# Mutating a nanobody against a DUF2384 domain protein

This site on the DUF2384 domain-containing protein from Endobacter medicaginis posed a mixed chemical problem. Its helices and loops set aromatic and aliphatic side chains beside charged ones, and covering such a surface means displacing water from both kinds. Everything said here about binding, structures and outcomes alike, was computed rather than measured.

Target sequence: MSTPAASSDTPTDAESAAAVKAVLALMERWQLSDSQQCAVLGIDAAQLAEWRAGRVELRPVDARSLGLLLSIHRSLRMAFTDPERGYAWVRKPNEAFAGRSALNVMCEPGGLERVAAYLAAEIMIQ

Starting nanobody: QVQLVESGGGLVQAGGSLKVSCAASGRPVRLLNMAWFRQAPGKEREFVSGIQILGALEYADSVKGRFTISRDNTKNTVSLQMDSLKPEDTAVYYCAAAARISIALDDEENLDYWGQGTQVTVSS

Predicted starting complex, target first:
């Protein structure tokens, strides 16, 4: 079976590897444990180890999760002049999430979408 | 511009509870970073608790677990529920705010609007 050339909307292998590398670095800045990284990404420990080794194969759901994480990061970079405050925000209790942190929400099914949507809406209002 | 009016201060016995509220006008509280500071006689004003525009909650170590900050967008107020009060909580409590998206709430120089304060006295 052959695969046609990727469109402009489909990431190349290099773009996929770069996105994974960027997200893994981001998750280290957020101080996530391995189990939290798995939960947020929706992958198991074996697949996380493959990604850390640079062996990246993405399902469509993986590309979506990486995109949401990068969108969350971009929103926080727009909101916080000091990037360390954006990393800290992810871990703080938050009234928008009933006193839970954004990190706790992102570990749940649908949580990446909820956090990304919240940030996009709040920044648009400003 | 933004005006802040505190209420709910008073005298309470140690171990008791009290709620102070801050009514804001001129801007919705959901578009404000809001903080409570307090100043005891002869001491520097210190950060107590805050709530950021993006919803993050902050507490000074000395009040964690005893104080709860909340926001009521309908009444346009921010409240501080103070439980398990101690004599060392005695102070004038000030409400403060800034309209910028995100700032360090524990640095009073970042807060642009201030109320006149409400006295909280905790007797032993």
């Amino acid at each position: 079976m052959s695969t046609p050339a990727a469109s402009s909307d489909t990431p190349t292998d290099a773009e996929s590897a770069a996105a994974v590398k960027a997200v893994l670095a981001l998750m280290e800045r957020w101080q996530l444990s391995d189990s939290q990284q798995c939960a947020v990404l929706g992958i198991d420990a074996a697949q996380l180890a493959e990604w850390r080794a640079g062996r990246v194969e993405l399902r469509p759901v993986d590309a979506r999760s990486l995109g949401l994480l990068l969108s969350i990061h971009r929103s926080l970079r727009m909101a916080f002049t000091d990037p360390e405050r954006g990393y800290a925000w992810v871990r703080k209790p938050n009234e928008a999430f009933a006193g839970r942190s954004a990190l706790n929400v992102m570990c749940e099914p649908g949580g990446l979408e909820r956090v990304a949507a919240y940030l996009a809406a709040e920044i648009m209002i400003q | 511009q933004v005006q802040l009016v505190e209420s709910g201060g008073g005298l309470v016995q140690a171990g008791g509870s009290l709620k102070v509220s801050c009514a804001a006008s001129g801007r919705p509280v959901r578009l404000l970073n809001m903080a409570w500071f307090r100043q005891a006689p002869g001491k520097e004003r210190e950060f107590v608790s805050g709530i950021q525009i993006l919803g993050a909650l902050e507490y000074a170590d000395s009040v964690k677990g005893r104080f709860t900050i909340s926001r009521d967008n309908t009444k346009n107020t921010v409240s501080l529920q103070m439980d398990s009060l101690k004599p060392e909580d005695t102070a004038v409590y000030y409400c403060a705010a800034a309209a910028r998206i995100s700032i360090a709430l524990d640095d009073e120089e970042n807060l642009d609007y201030w109320g006149q304060g409400t006295q909280v006295t905790v007797s032993s």

Residues are numbered sequentially along each chain, without an antibody numbering scheme. Every mutation was in the binder, and each step was built on and compared with the running best, initially the starting nanobody.

## Step 1: Positions 30, 55 and 58

The predicted effect of changing arginine 30 to tyrosine, glycine 55 to histidine and glutamate 58 to arginine was much weaker binding. No reliable pose emerged. In CDR2, Gly55 had made a backbone hydrogen bond with target Glu95, and Glu58 a salt bridge with target Lys92. Crowding or charge reversal could have been responsible, but neither was isolated.

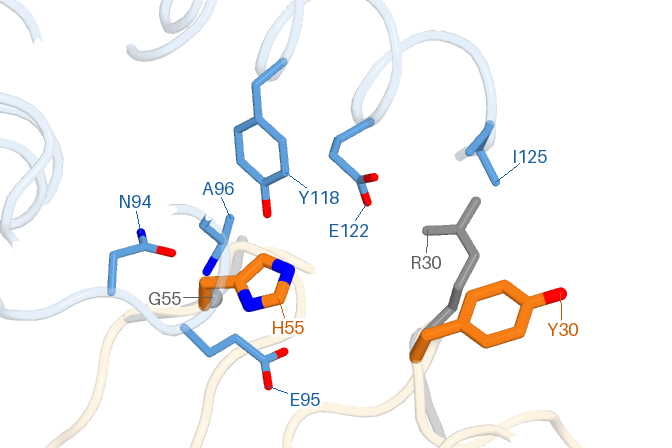
Gly55 to histidine and Arg30 to tyrosine overlaid on the earlier pose, with old side chains gray, new ones orange, and target residues including Glu95 and Ile125 blue. Throughout, dashed lines are the polar contacts of just the one model drawn; the discussion ignores those that don't recur across predictions.

## Step 2: Positions 53 and 54

With isoleucine 53 to phenylalanine and leucine 54 to lysine, the nanobody was predicted to bind far less tightly. It could not be placed confidently. Leu54 had nestled against target Phe80, Trp89, Leu119 and Glu122, a largely hydrophobic pocket where burying a charge was probably costly, though Phe53 may have contributed.

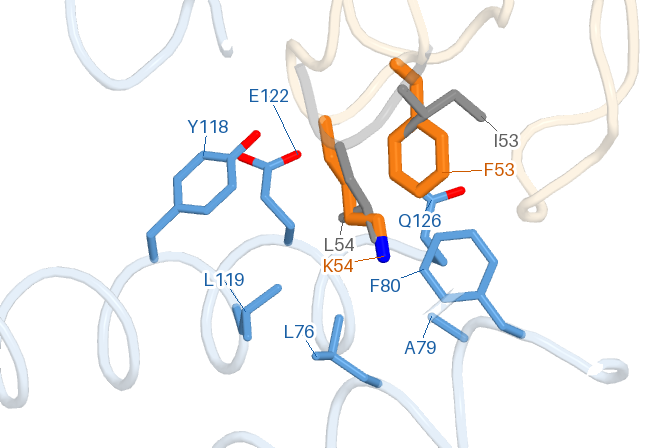
Leu54 to lysine and Ile53 to phenylalanine on the earlier pose, near target Phe80, Tyr118 and Glu122.

## Step 3: Positions 54, 101 and 104

Changing leucine 54 to tyrosine, isoleucine 101 to leucine and alanine 104 to glycine yielded a much looser predicted binder. Tyr54 kept the backbone hydrogen bonds to target Trp89, Asn94 and Tyr118, but traded target Leu119 for Ala79 and Gln126, suggesting that the ring sat differently. In CDR3, Leu101 only grazed target Ala79 and Gln126, where isoleucine had packed.

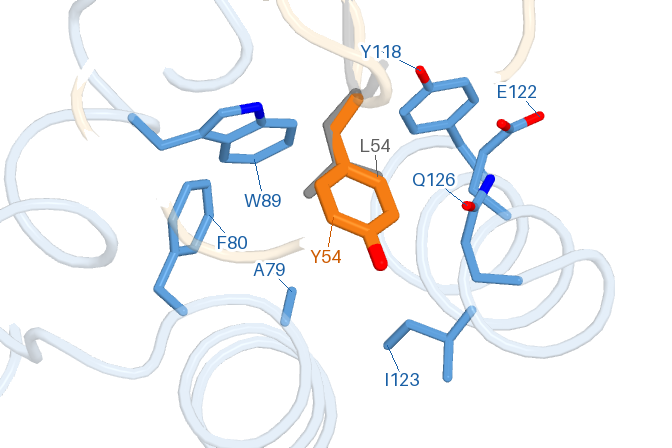
Leu54 to tyrosine among target Ala79, Phe80, Trp89 and Gln126.

## Step 4: Position 57

Mutating leucine 57 to phenylalanine strengthened predicted binding, and this became the running best. The residue kept its backbone hydrogen bond with target Pro93 and its packing against Pro93 and Asn94, while also reaching Glu95 and Gly99. Broader coverage by the flat ring plausibly explained the gain.

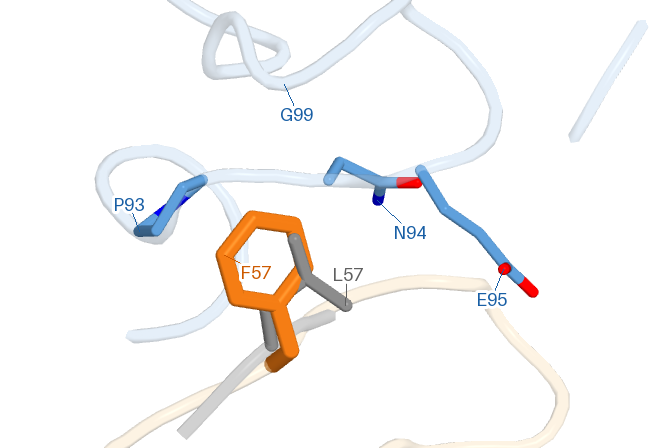
Leu57 to phenylalanine beside target Pro93, Asn94, Glu95 and Gly99.

## Step 5: Positions 57 and 104

The expected effect of phenylalanine 57 to threonine with alanine 104 to aspartate was much weaker binding. Thr57 added a hydrogen bond to the backbone of target Pro93 but lost the ring's packing. Asp104 settled against target Arg85 without forming a salt bridge, and apparently neither new contact compensated.

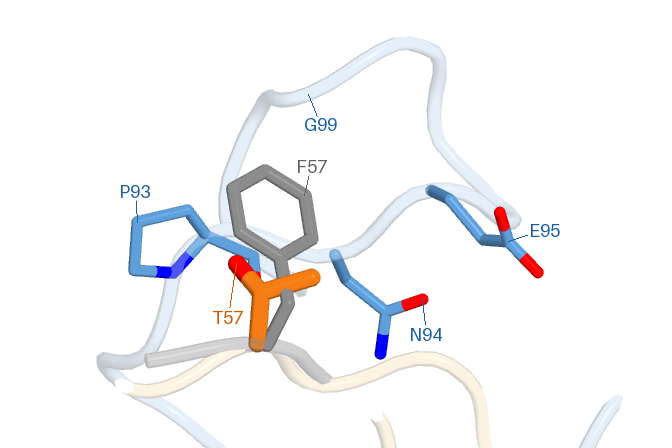
Phe57 to threonine beside target Pro93, Asn94 and Glu95.

## Step 6: Positions 31, 57 and 101

With leucine 31 to phenylalanine, phenylalanine 57 to glycine and isoleucine 101 to leucine, the modelled nanobody bound far less tightly. There was no dependable pose to inspect. Glycine removed the side chain lying along target Pro93 and Asn94, a plausible cause, although the other mutations could have shared the blame.

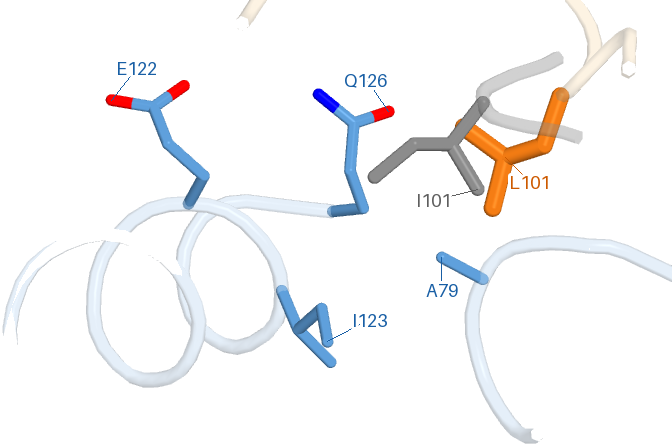
Ile101 to leucine on the earlier pose, near target Ala79, Ile123 and Gln126.

## Step 7: Position 54

Changing leucine 54 to serine produced a far looser predicted binder, with no trustworthy pose. This single mutation isolated the importance of the leucine side chain. Serine was presumably too small and polar to fill the space beside target Phe80, Trp89 and Leu119.

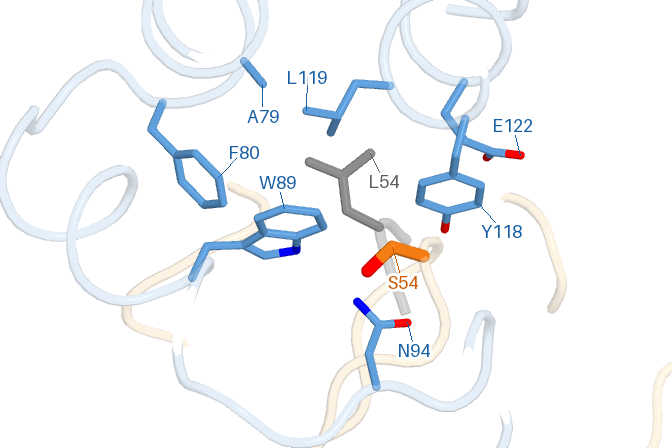
Leu54 to serine on the earlier pose, among target Phe80, Trp89 and Leu119.

## Step 8: Positions 51 and 55

Mutating isoleucine 51 to arginine and glycine 55 to glutamate greatly weakened computed binding and left the pose uncertain. Both original residues had engaged target Glu95, Ile51 by packing and Gly55 through its backbone. Glu55 may have repelled that acid or distorted the CDR2 turn, and Arg51 may have fitted poorly.

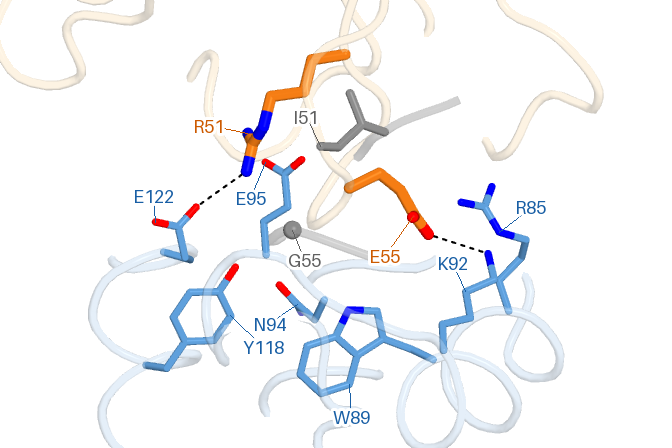
Gly55 to glutamate and Ile51 to arginine near target Lys92, Asn94 and Glu95.

## Step 9: Positions 101, 102 and 106

The predicted result of isoleucine 101 to valine, serine 102 to histidine and aspartate 106 to glutamate was weaker binding. His102 gained packing and hydrogen bonds with target Thr81, but the shorter Val101 lost firm contact with target Ala79, Ile123 and Gln126. That loss may have dominated. Position 106 made no lasting contact either way.

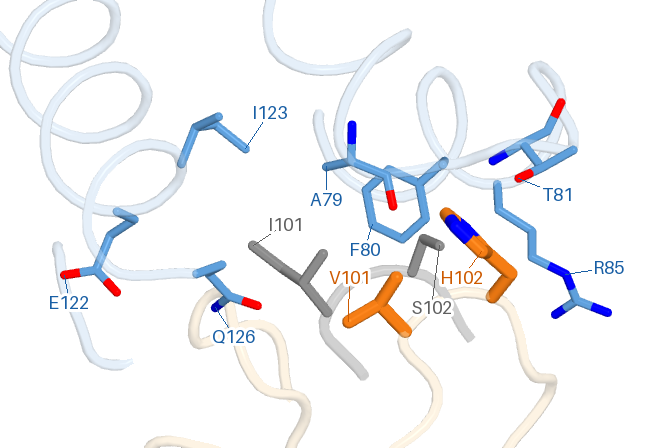
Ser102 to histidine and Ile101 to valine near target Ala79, Thr81 and Gln126.

## Step 10: Positions 54 and 104

With leucine 54 to isoleucine and alanine 104 to methionine, the nanobody was expected to bind less tightly. Ile54 retained leucine's partners and Met104 added packing against target Arg85, so the contacts did not explain the decline.

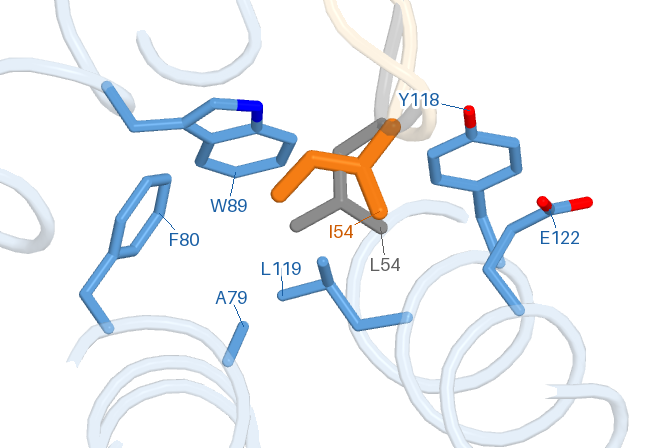
Leu54 to isoleucine among target Phe80, Trp89, Leu119 and Glu122.

## Step 11: Position 109

Changing glutamate 109 to serine yielded a binder predicted to be about equivalent to the running best. Neither side chain touched the target consistently, and the mutation was not carried forward.

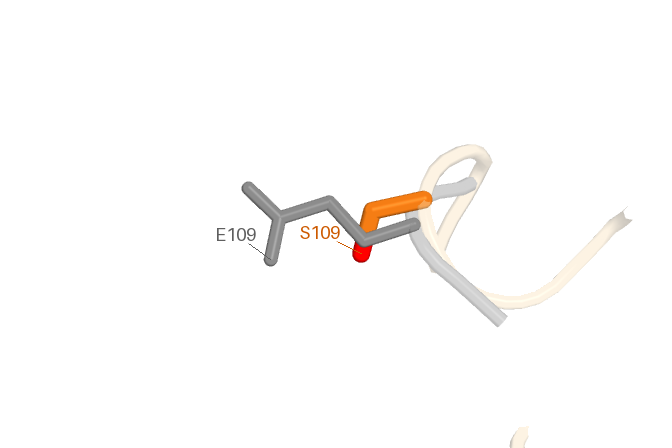
Glu109 to serine, with no target residue close enough to draw.

## Step 12: Position 102

Mutating serine 102 to leucine weakened predicted binding. Leucine rested against target Ala79 and Phe80 but gave up serine's hydrogen bond to the Ala79 backbone. A polar interaction seemed more valuable here than extra hydrophobic surface.

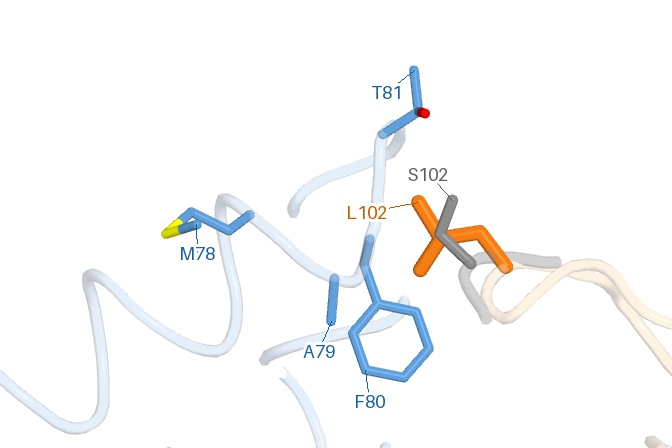
Ser102 to leucine beside target Ala79, Phe80 and Thr81.

## Step 13: Positions 53, 54 and 106

The computed effect of isoleucine 53 to asparagine, leucine 54 to isoleucine and aspartate 106 to glutamine was much weaker binding. Asn53 gained a hydrogen bond to target Gln126, but this time Ile54 lost target Leu119 and Glu122, which suggested a poorly filled pocket. Gln106 found no steady partner.

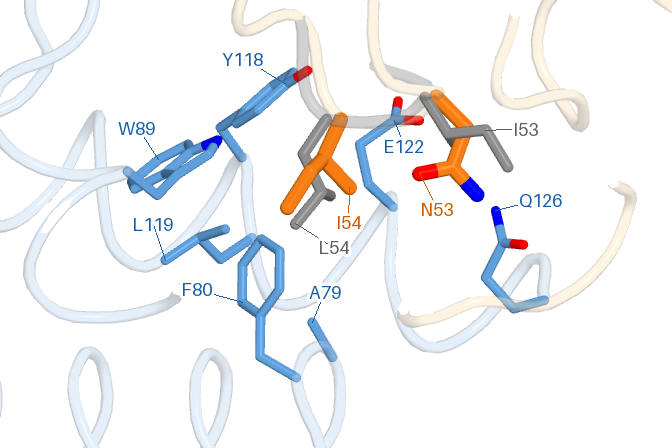
Leu54 to isoleucine and Ile53 to asparagine near target Leu119, Glu122 and Gln126.

## Step 14: Position 52

With glutamine 52 to arginine, the nanobody was predicted to bind far less tightly, and no convincing pose remained. Gln52 had only brushed target Phe80, Trp89 and Lys92. A longer, positive side chain may have crowded that space or been repelled by the lysine.

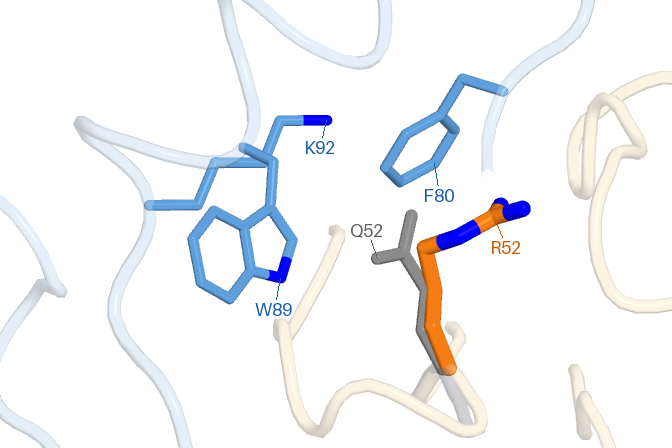
Gln52 to arginine near target Phe80, Trp89 and Lys92.

## Step 15: Positions 102 and 104

Changing serine 102 to aspartate and alanine 104 to proline yielded a tighter predicted binder, which became the running best. Asp102 stayed against target Phe80 and exchanged the bond to target Ala79 for hydrogen bonds to the backbone and side chain of Thr81, plus a salt bridge with Arg85. Pro104 packed against the same arginine and may have stiffened CDR3. The charge pairing was an attractive explanation, but neither mutation was tested alone.

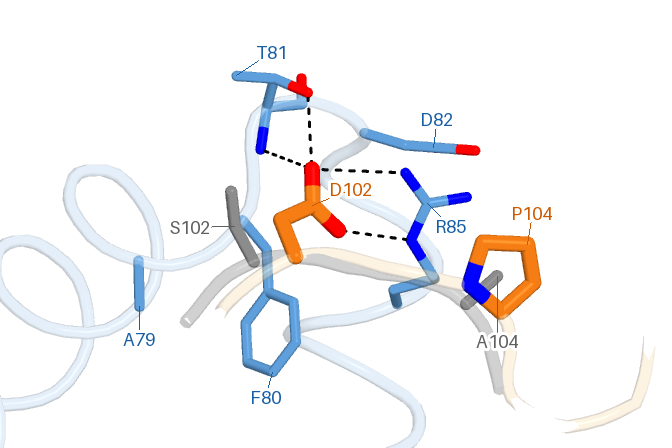
Ser102 to aspartate and Ala104 to proline beside target Phe80, Thr81 and Arg85.

## Step 16: Positions 57, 98 and 111

Mutating phenylalanine 57 to leucine, alanine 98 to valine and leucine 111 to phenylalanine strengthened predicted binding, and all three were kept. Restoring Leu57 gave up contact with target Gly99, while neither Val98 nor Phe111 touched the target steadily.

Elsewhere, binder Leu31 gained packing against target Ile125, binder Glu58 packed against target Lys92, and the backbone of binder Ile103 bonded to target Arg85. Binder Arg71 lost its packing against target Glu95 but kept their salt bridge. The larger CDR3 residues may have adjusted the loops indirectly, although no single mutation could be credited.

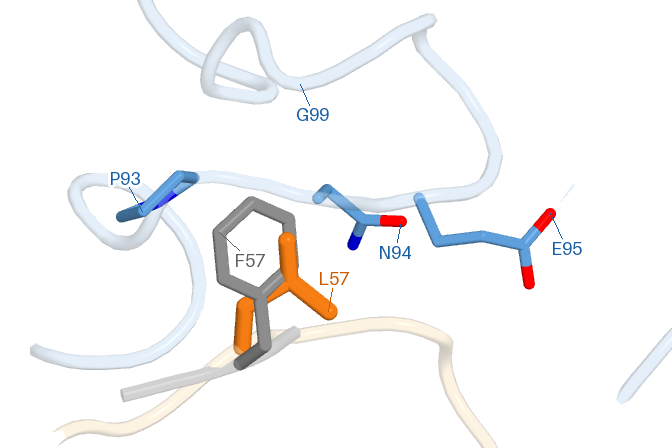
Phe57 to leucine beside target Pro93, Asn94 and Gly99.

## What this target wanted from a binder

The overall best came from step 16 and was predicted to bind far better than the start, with a confidently modelled interface. It carried Val98, Asp102, Pro104 and Phe111, with position 57 back at leucine.

Final nanobody: QVQLVESGGGLVQAGGSLKVSCAASGRPVRLLNMAWFRQAPGKEREFVSGIQILGALEYADSVKGRFTISRDNTKNTVSLQMDSLKPEDTAVYYCAAVARIDIPLDDEENFDYWGQGTQVTVSS

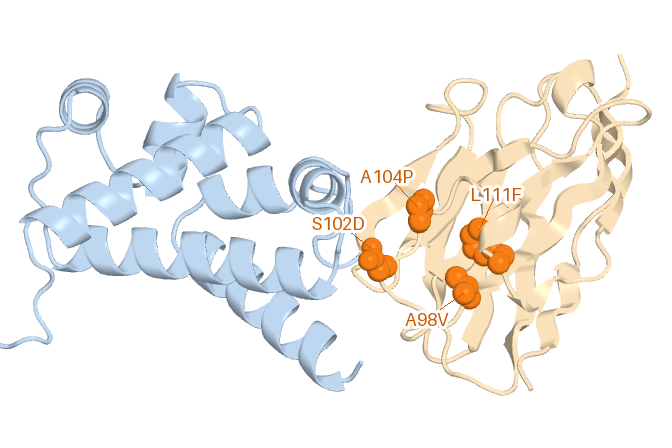
The final complex, with the target pale blue, the binder pale orange and side chains that differ from the start as orange spheres.

The predictions favored a CDR2 anchored by Leu54 in the target's Phe80, Trp89 and Leu119 pocket. Binder Gly55 and residue 57 paired with the target backbone, with leucine or phenylalanine at 57 supplying packing. Binder Glu58 and Arg71 met the opposite charges of target Lys92 and Glu95, and binder Ile51 also lay against that glutamate. In CDR3, they favored keeping Ile101, combining Asp102 and Pro104 near target Thr81 and Arg85, and the Val98 and Phe111 pair alongside Leu57.

They disfavored serine at binder position 54, arginine at 52 and leucine at 102, each tested alone. Other replacements at 54, larger residues at 55, small ones at 57 and charge reversal at 58 appeared only in losing combinations, so the case for avoiding each was less direct.